Engineer: The surface our binder covers is a patch of helices and adjoining loops on a Fur family transcriptional regulator from unclassified Bacillota.

The target sequence, possibly a single domain, is MADTAFVNKAKQTLRDNGYKLTGPRLMILEFMLESEKHYSMKEICCGLQKKFSGIGTATVYRNVNLFLKLGIFRTFPVNNNQFYYTVNQPGDRHHHMICLKCGTRLEFNSCSFAFIAKEIEKKTHFQIYDHTLEVYGLCPGCLAKQKNTVRSRTAD

The starting 75-residue minibinder is MDKKELYEIVANFFDSFLMLISEFLNFLEELEAKSKDPEEKKKLKKFAKEVSEFFDDFDEFSFKVLEKLEKEIKQ

This is the structural model for those sequences.
Amino acid sequence: MADTAFVNKAKQTLRDNGYKLTGPRLMILEFMLESEKHYSMKEICCGLQKKFSGIGTATVYRNVNLFLKLGIFRTFPVNNNQFYYTVNQPGDRHHHMICLKCGTRLEFNSCSFAFIAKEIEKKTHFQIYDHTLEVYGLCPGCLAKQKNTVRSRTAD
Amino acid sequence: MDKKELYEIVANFFDSFLMLISEFLNFLEELEAKSKDPEEKKKLKKFAKEVSEFFDDFDEFSFKVLEKLEKEIKQ
């Protein structure tokens, strides 16, 4: 049900901007909706080619970039000029923690941005429609491994 | 030539052709950005839109052709 609603909204967004929901576009949308994962462009290409080996890189790059332009997807930087891509679900305010060692993603809930948004609007006179929050660090697993490594060295 | 080999040749050809159209679109966008004549800019934007629509139509066509070929391989 949620997937159907997102695809219908994406179709309307495409139509409003003079585009069609083509077969390649639907396949890309459905691939990105199957997972809560953020993907690099290479991962998108590779994942799609596993489902339909004939899909080409030109198709993927063009349509992902179109979806970014139209706000259907969003992108964020991760380490050394790498970019990751995800669906942009309005009203779904993704606050993410990303482990710098293993890439594990944890979604967290926070309601505090509404207060920050009001302050930003007062100071800048912008009207805020959306935001992202990405936090980078170490997950509990990688942190535990780091502590165990230090203990092993000191026990020698 | 077997069906899998034909599929790969056709898929690679379509991808290469779409890449060339994309390069042409980039060129048209550069020309539009460098132009100082508003009427020339308008014409270039219109032409780029037509080329973009051709890309999208060919992308859909190539997808459907490859779907048909994939079904023949699975038979």
């Amino acid at each position: 049900m949620a997937d159907t609603a997102f695809v219908n909204k994406a179709k309307q967004t495409l139509r409003d901007n003079g585009y069609k929901l083509t077969g390649p576009r639907l396949m890309i949308l459905e691939f990105m909706l199957e997972s809560e994962k953020h993907y690099s462009m290479k991962e998108i290409c590779c994942g799609l080619q596993k489902k339909f080996s004939g899909i080409g890189t030109a198709t993927v790059y063009r349509n992902v970039n179109l979806f970014l332009k139209l706000g259907i997807f969003r992108t964020f930087p991760v380490n050394n000029n790498q970019f990751y891509y995800t669906v942009n679900q309005p009203g779904d305010r993704h606050h993410h923690m990303i482990c710098l060692k293993c890439g594990t993603r944890l979604e967290f809930n926070s309601c505090s941005f509404a207060f920050i948004a009001k302050e930003i609007e007062k100071k800048t006179h912008f009207q805020i429609y959306d935001h992202t929050l990405e936090v980078y660090g170490l997950c509990p697993g990688c942190l535990a491994k780091q502590k165990n490594t230090v203990r092993s060295r000191t026990a020698d | 030539m077997d069906k899998k080999e034909l599929y790969e040749i056709v898929a690679n050809f379509f991808d290469s052709f779409l890449m060339l159209i994309s390069e042409f679109l980039n060129f048209l966008e550069e020309l539009e950005a460098k132009s100082k004549d508003p009427e020339e800019k308008k014409k270039l934007k219109k032409f780029a839109k037509e080329v973009s629509e051709f890309f999208d139509d060919f992308d859909e066509f190539s997808f459907k052709v490859l779907e048909k070929l994939e079904k023949e391989i699975k038979q």

Analyst: The binder's first helix meets the target from Gly54 to Ala58. Its second runs past the target's Arg62, Arg25, Pro24 and Phe52. Every structure and every gain, loss or tie here is computed, not measured.

Engineer: With the start as our reference, what do M19L and D59N do?

Analyst: Predicted binding is much weaker. In the reference, first-helix Met19 rests on the target's Ala58, while second-helix Asp59 lies against its Pro24 and hydrogen-bonds to its Thr59 and Asn63. The variant has no reliable pose, so its contacts cannot explain the drop.

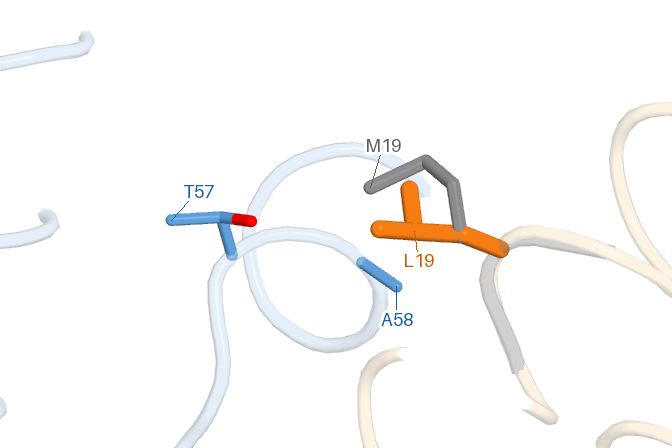
M19L overlaid on the reference pose near Thr57 and Ala58, with the old side chain gray, the new one orange and target residues blue. Throughout, dashed lines are the polar contacts of just the one model drawn; some don't hold up in repeat predictions, and the text doesn't count them.

Engineer: How about D57N with D59Y?

Analyst: Predicted affinity falls. Second-helix Asp57 only grazes the target's Lys20, and asparagine makes no lasting contact. The binder sits differently, with Tyr59 against the target's Cys45, Thr57 and Tyr61, perhaps because the ring cannot fit aspartate's site.

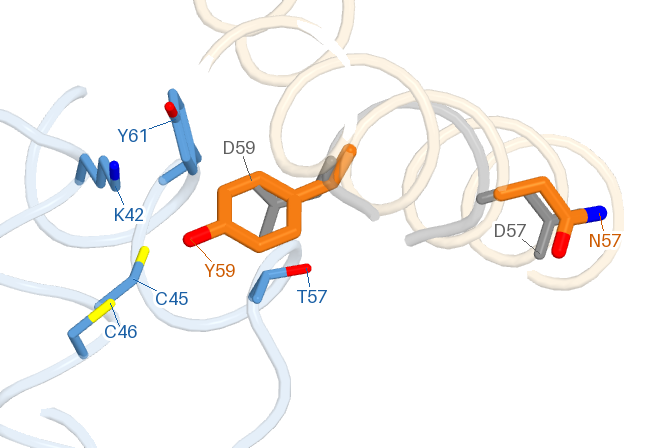
D59Y and D57N near the target's Cys45, Thr57 and Tyr61, with the old binder overlaid on the new pose.

Engineer: And L18Y with E60F?

Analyst: That variant badly underperforms in silico, with no dependable pose. First-helix Leu18 only brushes the target's Ala58 and Thr59, but second-helix Glu60 touches its Thr22 and hydrogen-bonds to its Gly23 backbone. Phenylalanine's side chain cannot make that bond, which may contribute.

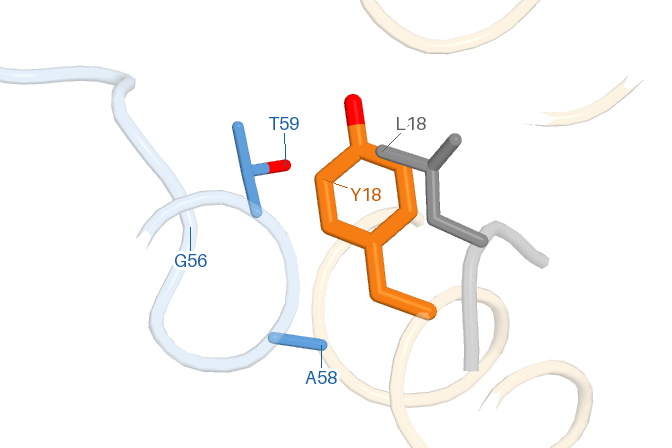
L18Y beside the target's Gly56, Ala58 and Thr59.

Engineer: What if L18I accompanies D59N?

Analyst: Predicted affinity drops sharply, and placement is again uncertain. Leu18 has little contact to lose, and D59N is now common to two similar results. That casts suspicion on removing the charge, without isolating it.

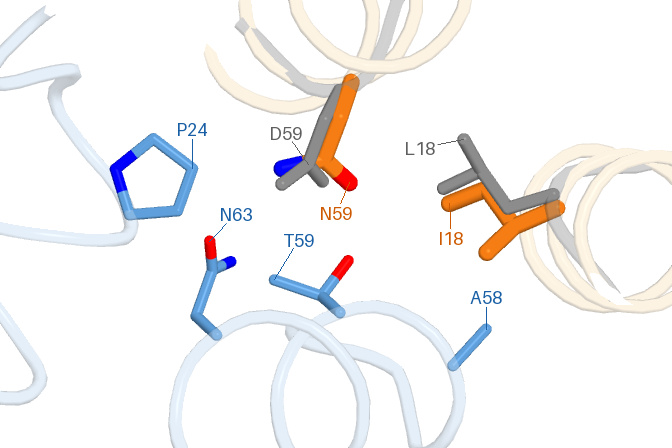
D59N and L18I overlaid on the reference pose near the target's Pro24, Ala58, Thr59 and Asn63.

Engineer: What comes of D15Y and F63V?

Analyst: Predicted binding is far weaker. First-helix Asp15 hydrogen-bonds to the backbone of the target's Thr57 and Ala58, and second-helix Phe63 covers its Gly23, Pro24, Met27 and Phe52. In the altered pose, Tyr15 just skims the target's Lys42 and Tyr61, and the smaller Val63 has no stable partner.

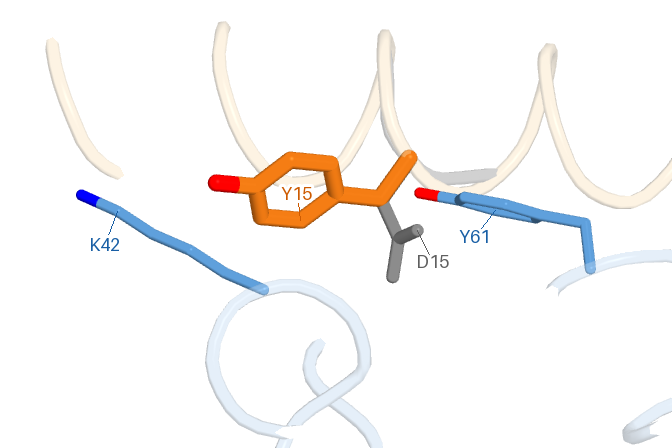
D15Y near the target's Lys42 and Tyr61, with the old binder overlaid on the new pose.

Engineer: Do F55Y and D57F change anything?

Analyst: The variant underperforms heavily in silico. Second-helix Phe55 leans on the target's Arg62, while Asp57 is peripheral. With no credible pose, the added hydroxyl and the new ring cannot be judged separately.

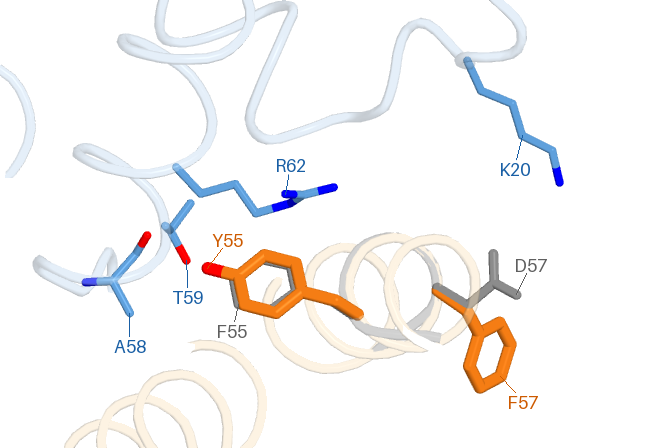
F55Y and D57F overlaid on the reference pose near the target's Lys20, Ala58, Thr59 and Arg62.

Engineer: What about S52Q with L66M?

Analyst: Predicted binding is stronger, making this the reference. On the second helix, Gln52 keeps serine's hydrogen bond to the target's Arg62, and Met66 keeps leucine's packing on its Phe52 and Gly54. The binder's Asp56 loses its salt bridge to Arg62, but its Leu25 and Asn26 now engage that arginine, and its Tyr7 bonds to the target's Ser53. The gain may lie in this rearrangement.

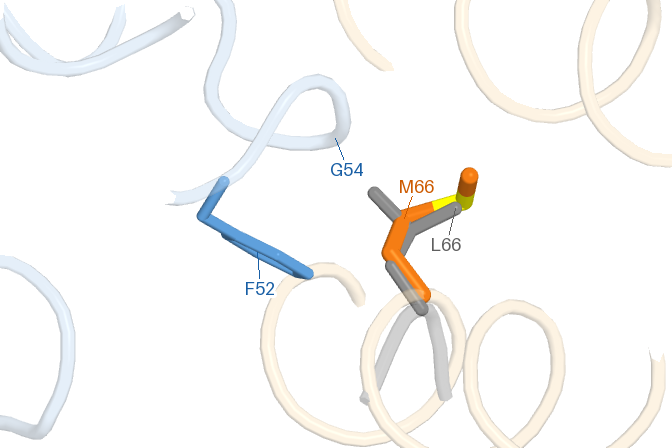
L66M beside the target's Phe52 and Gly54.

Engineer: How do D59E and E67A fare?

Analyst: Predicted affinity falls steeply. Second-helix Ala67 still touches the target's Phe52. Glu59 reaches the target's Thr22 and forms a salt bridge with its Arg25, but gives up its Thr59. The binder's Asn26 and Glu29 also release the target's Arg62, so the longer acid may unsettle the fit.

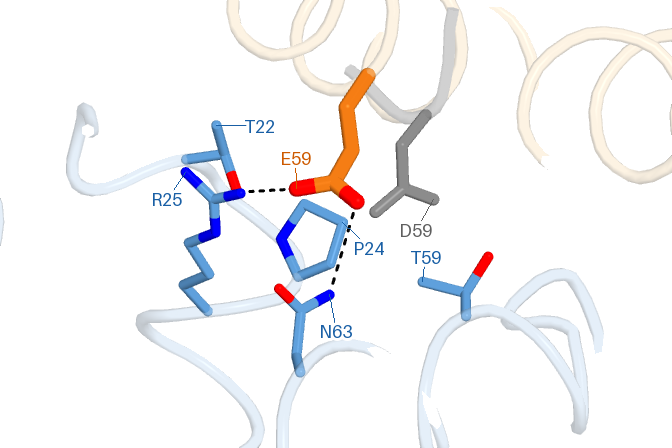
D59E among the target's Thr22, Pro24, Arg25, Thr59 and Asn63.

Engineer: And K49M with E67K?

Analyst: This pair outperforms the reference in silico and replaces it. Second-helix Lys49 has no steady partner, whereas methionine lies against the target's Gly18 and Tyr19. Lys67 touches the target's Phe52 as glutamate does. The added nonpolar contact is a plausible cause, though the charge reversal could matter too.

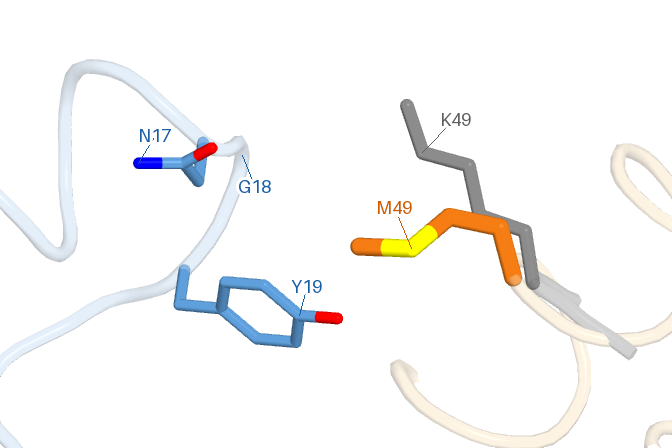
K49M beside the target's Asn17, Gly18 and Tyr19.

Engineer: What happens with E29W and D59E?

Analyst: Predicted binding weakens. First-helix Glu29 forms a salt bridge with the target's Arg62, while tryptophan finds no regular contact. Glu59 pairs with the target's Arg25 and Arg62 but again leaves its Thr59. New salt bridges apparently do not offset the losses.

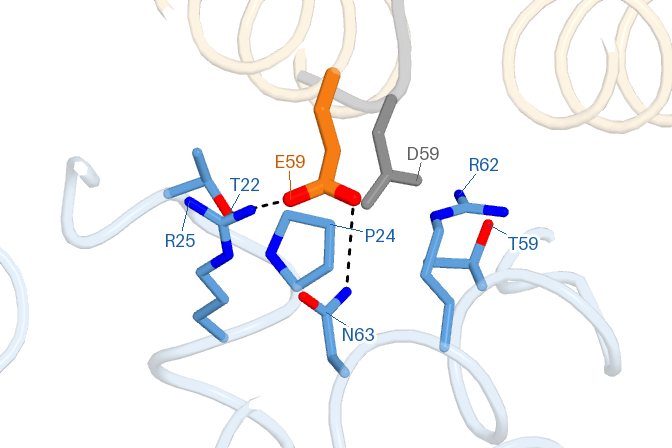
D59E near the target's Arg25, Thr59, Arg62 and Asn63.

Engineer: Then D59M with E60H?

Analyst: Predicted affinity is much lower. Met59 still lies on the target's Pro24 and Thr59, but without aspartate's hydrogen bonds. His60 hardly reaches the target's Thr22 and loses the bond to its Gly23. Packing alone seems insufficient on this polar stretch.

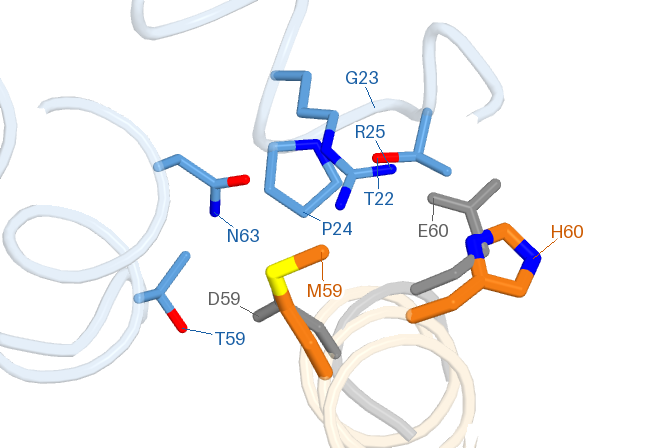
D59M and E60H near the target's Thr22, Gly23, Pro24, Thr59 and Asn63.

Engineer: Where do F55M and D57Q leave us?

Analyst: With weaker predicted binding. Gln57 has no persistent contact. Met55 still meets the target's Arg62, but the binder's Leu25, Asn26 and Glu29 let go of it. A flat ring may position that arginine better than a flexible chain.

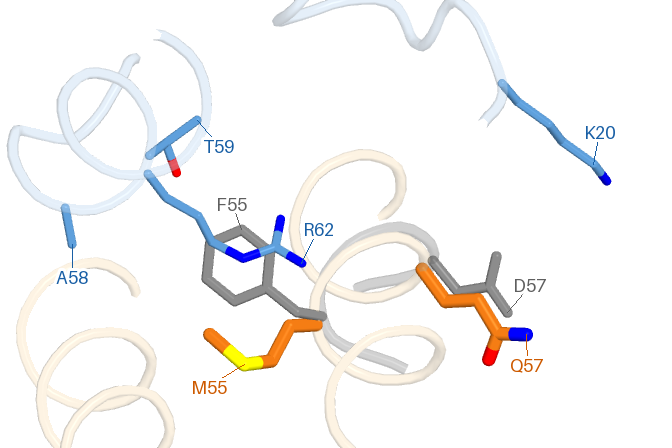
F55M and D57Q near the target's Lys20, Ala58, Thr59 and Arg62.

Engineer: What of Y7P and F55E?

Analyst: They underperform by a wide margin in silico. First-helix Tyr7 hydrogen-bonds to the target's Ser53 and Gly54. Proline loses that hold and may distort the helix. Glu55 gains a salt bridge to the target's Arg62, yet the binder's Leu25, Asn26 and Glu29 again disengage.

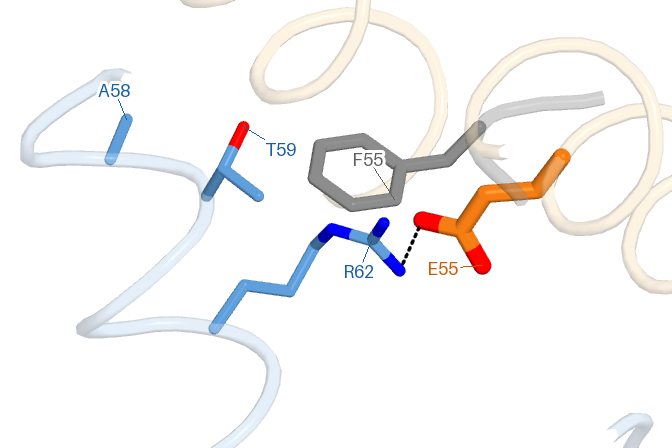
F55E beside the target's Ala58, Thr59 and Arg62.

Engineer: Suppose we take Y7R and D59R?

Analyst: Predicted affinity plunges. Arg7 makes no sustained contact. Arg59 bonds to the target's Gly54 backbone instead of its Thr59 and Asn63, and the binder's Glu60 and Phe63 leave the target's Gly23. A long, positive side chain probably suits this arginine-flanked site poorly.

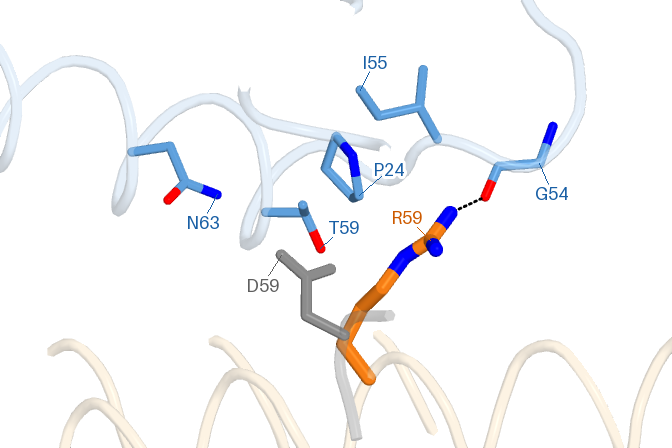
D59R among the target's Pro24, Gly54, Thr59 and Asn63.

Engineer: How does L25Q do with E70I?

Analyst: It underperforms in silico. First-helix Gln25 adds a hydrogen bond to the target's Arg62, but the binder's Gln52 loses its own. On the second helix, Ile70 only skirts the target's Phe52, which glutamate rests against. Either change could be responsible.

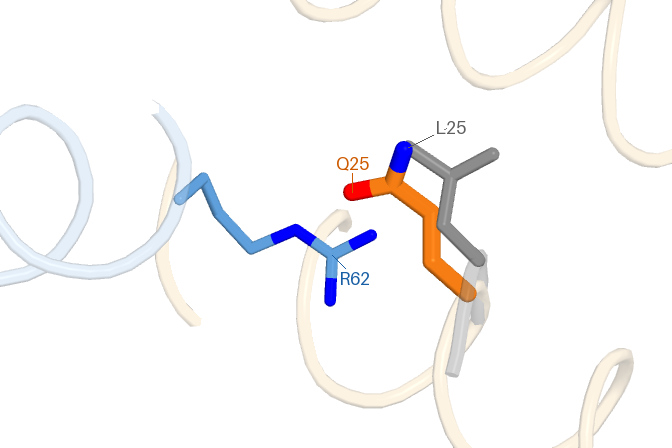
L25Q beside the target's Arg62.

Engineer: And Y7H with M19F?

Analyst: Predicted binding is about the same, and the reference stays. His7 touches the target's Ser53 without tyrosine's hydrogen bonds, and Phe19 scarcely meets its Ala58. The thinner contacts do not explain the tie, but suggest some tolerance at these positions.

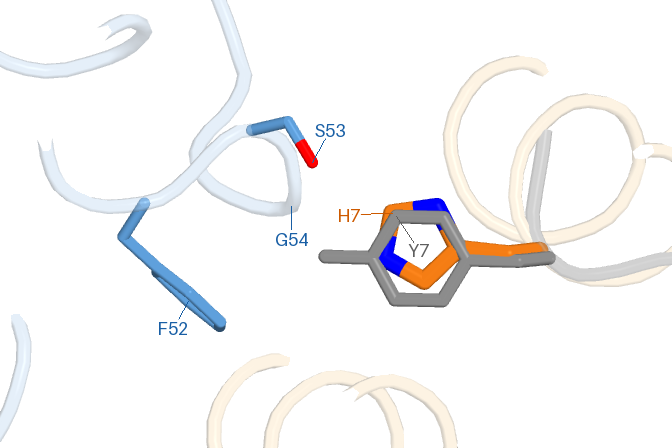
Y7H beside the target's Phe52, Ser53 and Gly54.

Engineer: What follows from D15M and L25E?

Analyst: Far weaker predicted binding. Met15 lies on the target's Gly54 and Gly56 but lacks aspartate's bonds to the neighbouring backbone. Glu25 forms a salt bridge with the target's Arg62 while the binder's Asn26 and Glu29 lose it, apparently exchanging partners for little benefit.

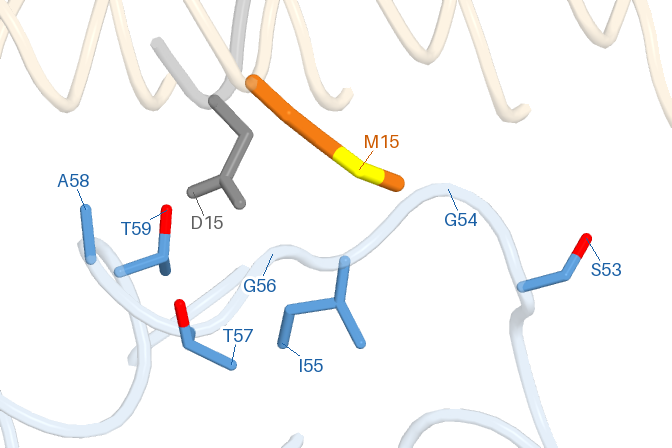
D15M along the target's Ser53 to Thr59.

Engineer: What do E29D and D59Q give?

Analyst: A large fall in predicted affinity. Asp29 seems too short to hold the target's Arg62. Neutral Gln59 stays on the target's Pro24 but bonds to its Thr22 in place of its Thr59 and Asn63.

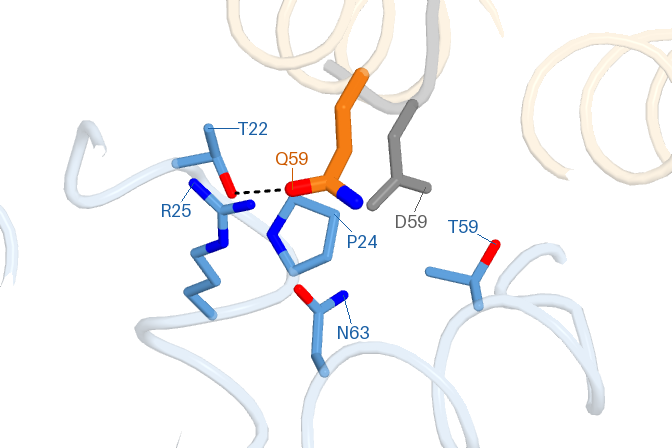
D59Q among the target's Thr22, Pro24, Arg25, Thr59 and Asn63.

Engineer: Which design comes out best overall?

Analyst: The one carrying S52Q, L66M, K49M and E67K, which outperforms the start in silico and has a confidently modelled interface.

Its sequence is MDKKELYEIVANFFDSFLMLISEFLNFLEELEAKSKDPEEKKKLKKFAMEVQEFFDDFDEFSFKVMKKLEKEIKQ

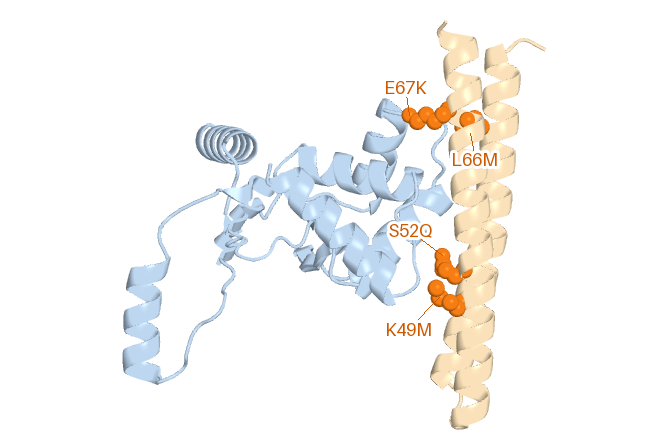
The final complex, with the target pale blue, the binder pale orange and side chains that differ from the start as orange spheres.

Engineer: So what does this target want from a binder?

Analyst: The mutations come in pairs, so individual preferences are inferences. The predictions favor short acids at two binder positions: Asp59 against the target's Thr59 and Asn63, and Asp15 against the backbone of its Thr57 and Ala58. Every variant replacing either underperforms in silico. They also favor retaining the binder's Glu60 by the target's Gly23, Asp56 by its Arg25, and aromatic Phe63 over its Pro24 and Met27.

Around the target's Arg62, they favor a mixed set from the binder: nonpolar Phe55 and Leu25, hydrogen-bonding Asn26 and Gln52, and the long acid Glu29. At the edges, binder methionines at 49 and 66 suit the target's Tyr19 and Phe52, and position 7 appears to accept tyrosine or histidine. The changes to avoid are lengthening, neutralizing or reversing the acid at binder position 59, putting bulky side chains at 15, and trading packing on the target's Arg62 for another salt bridge.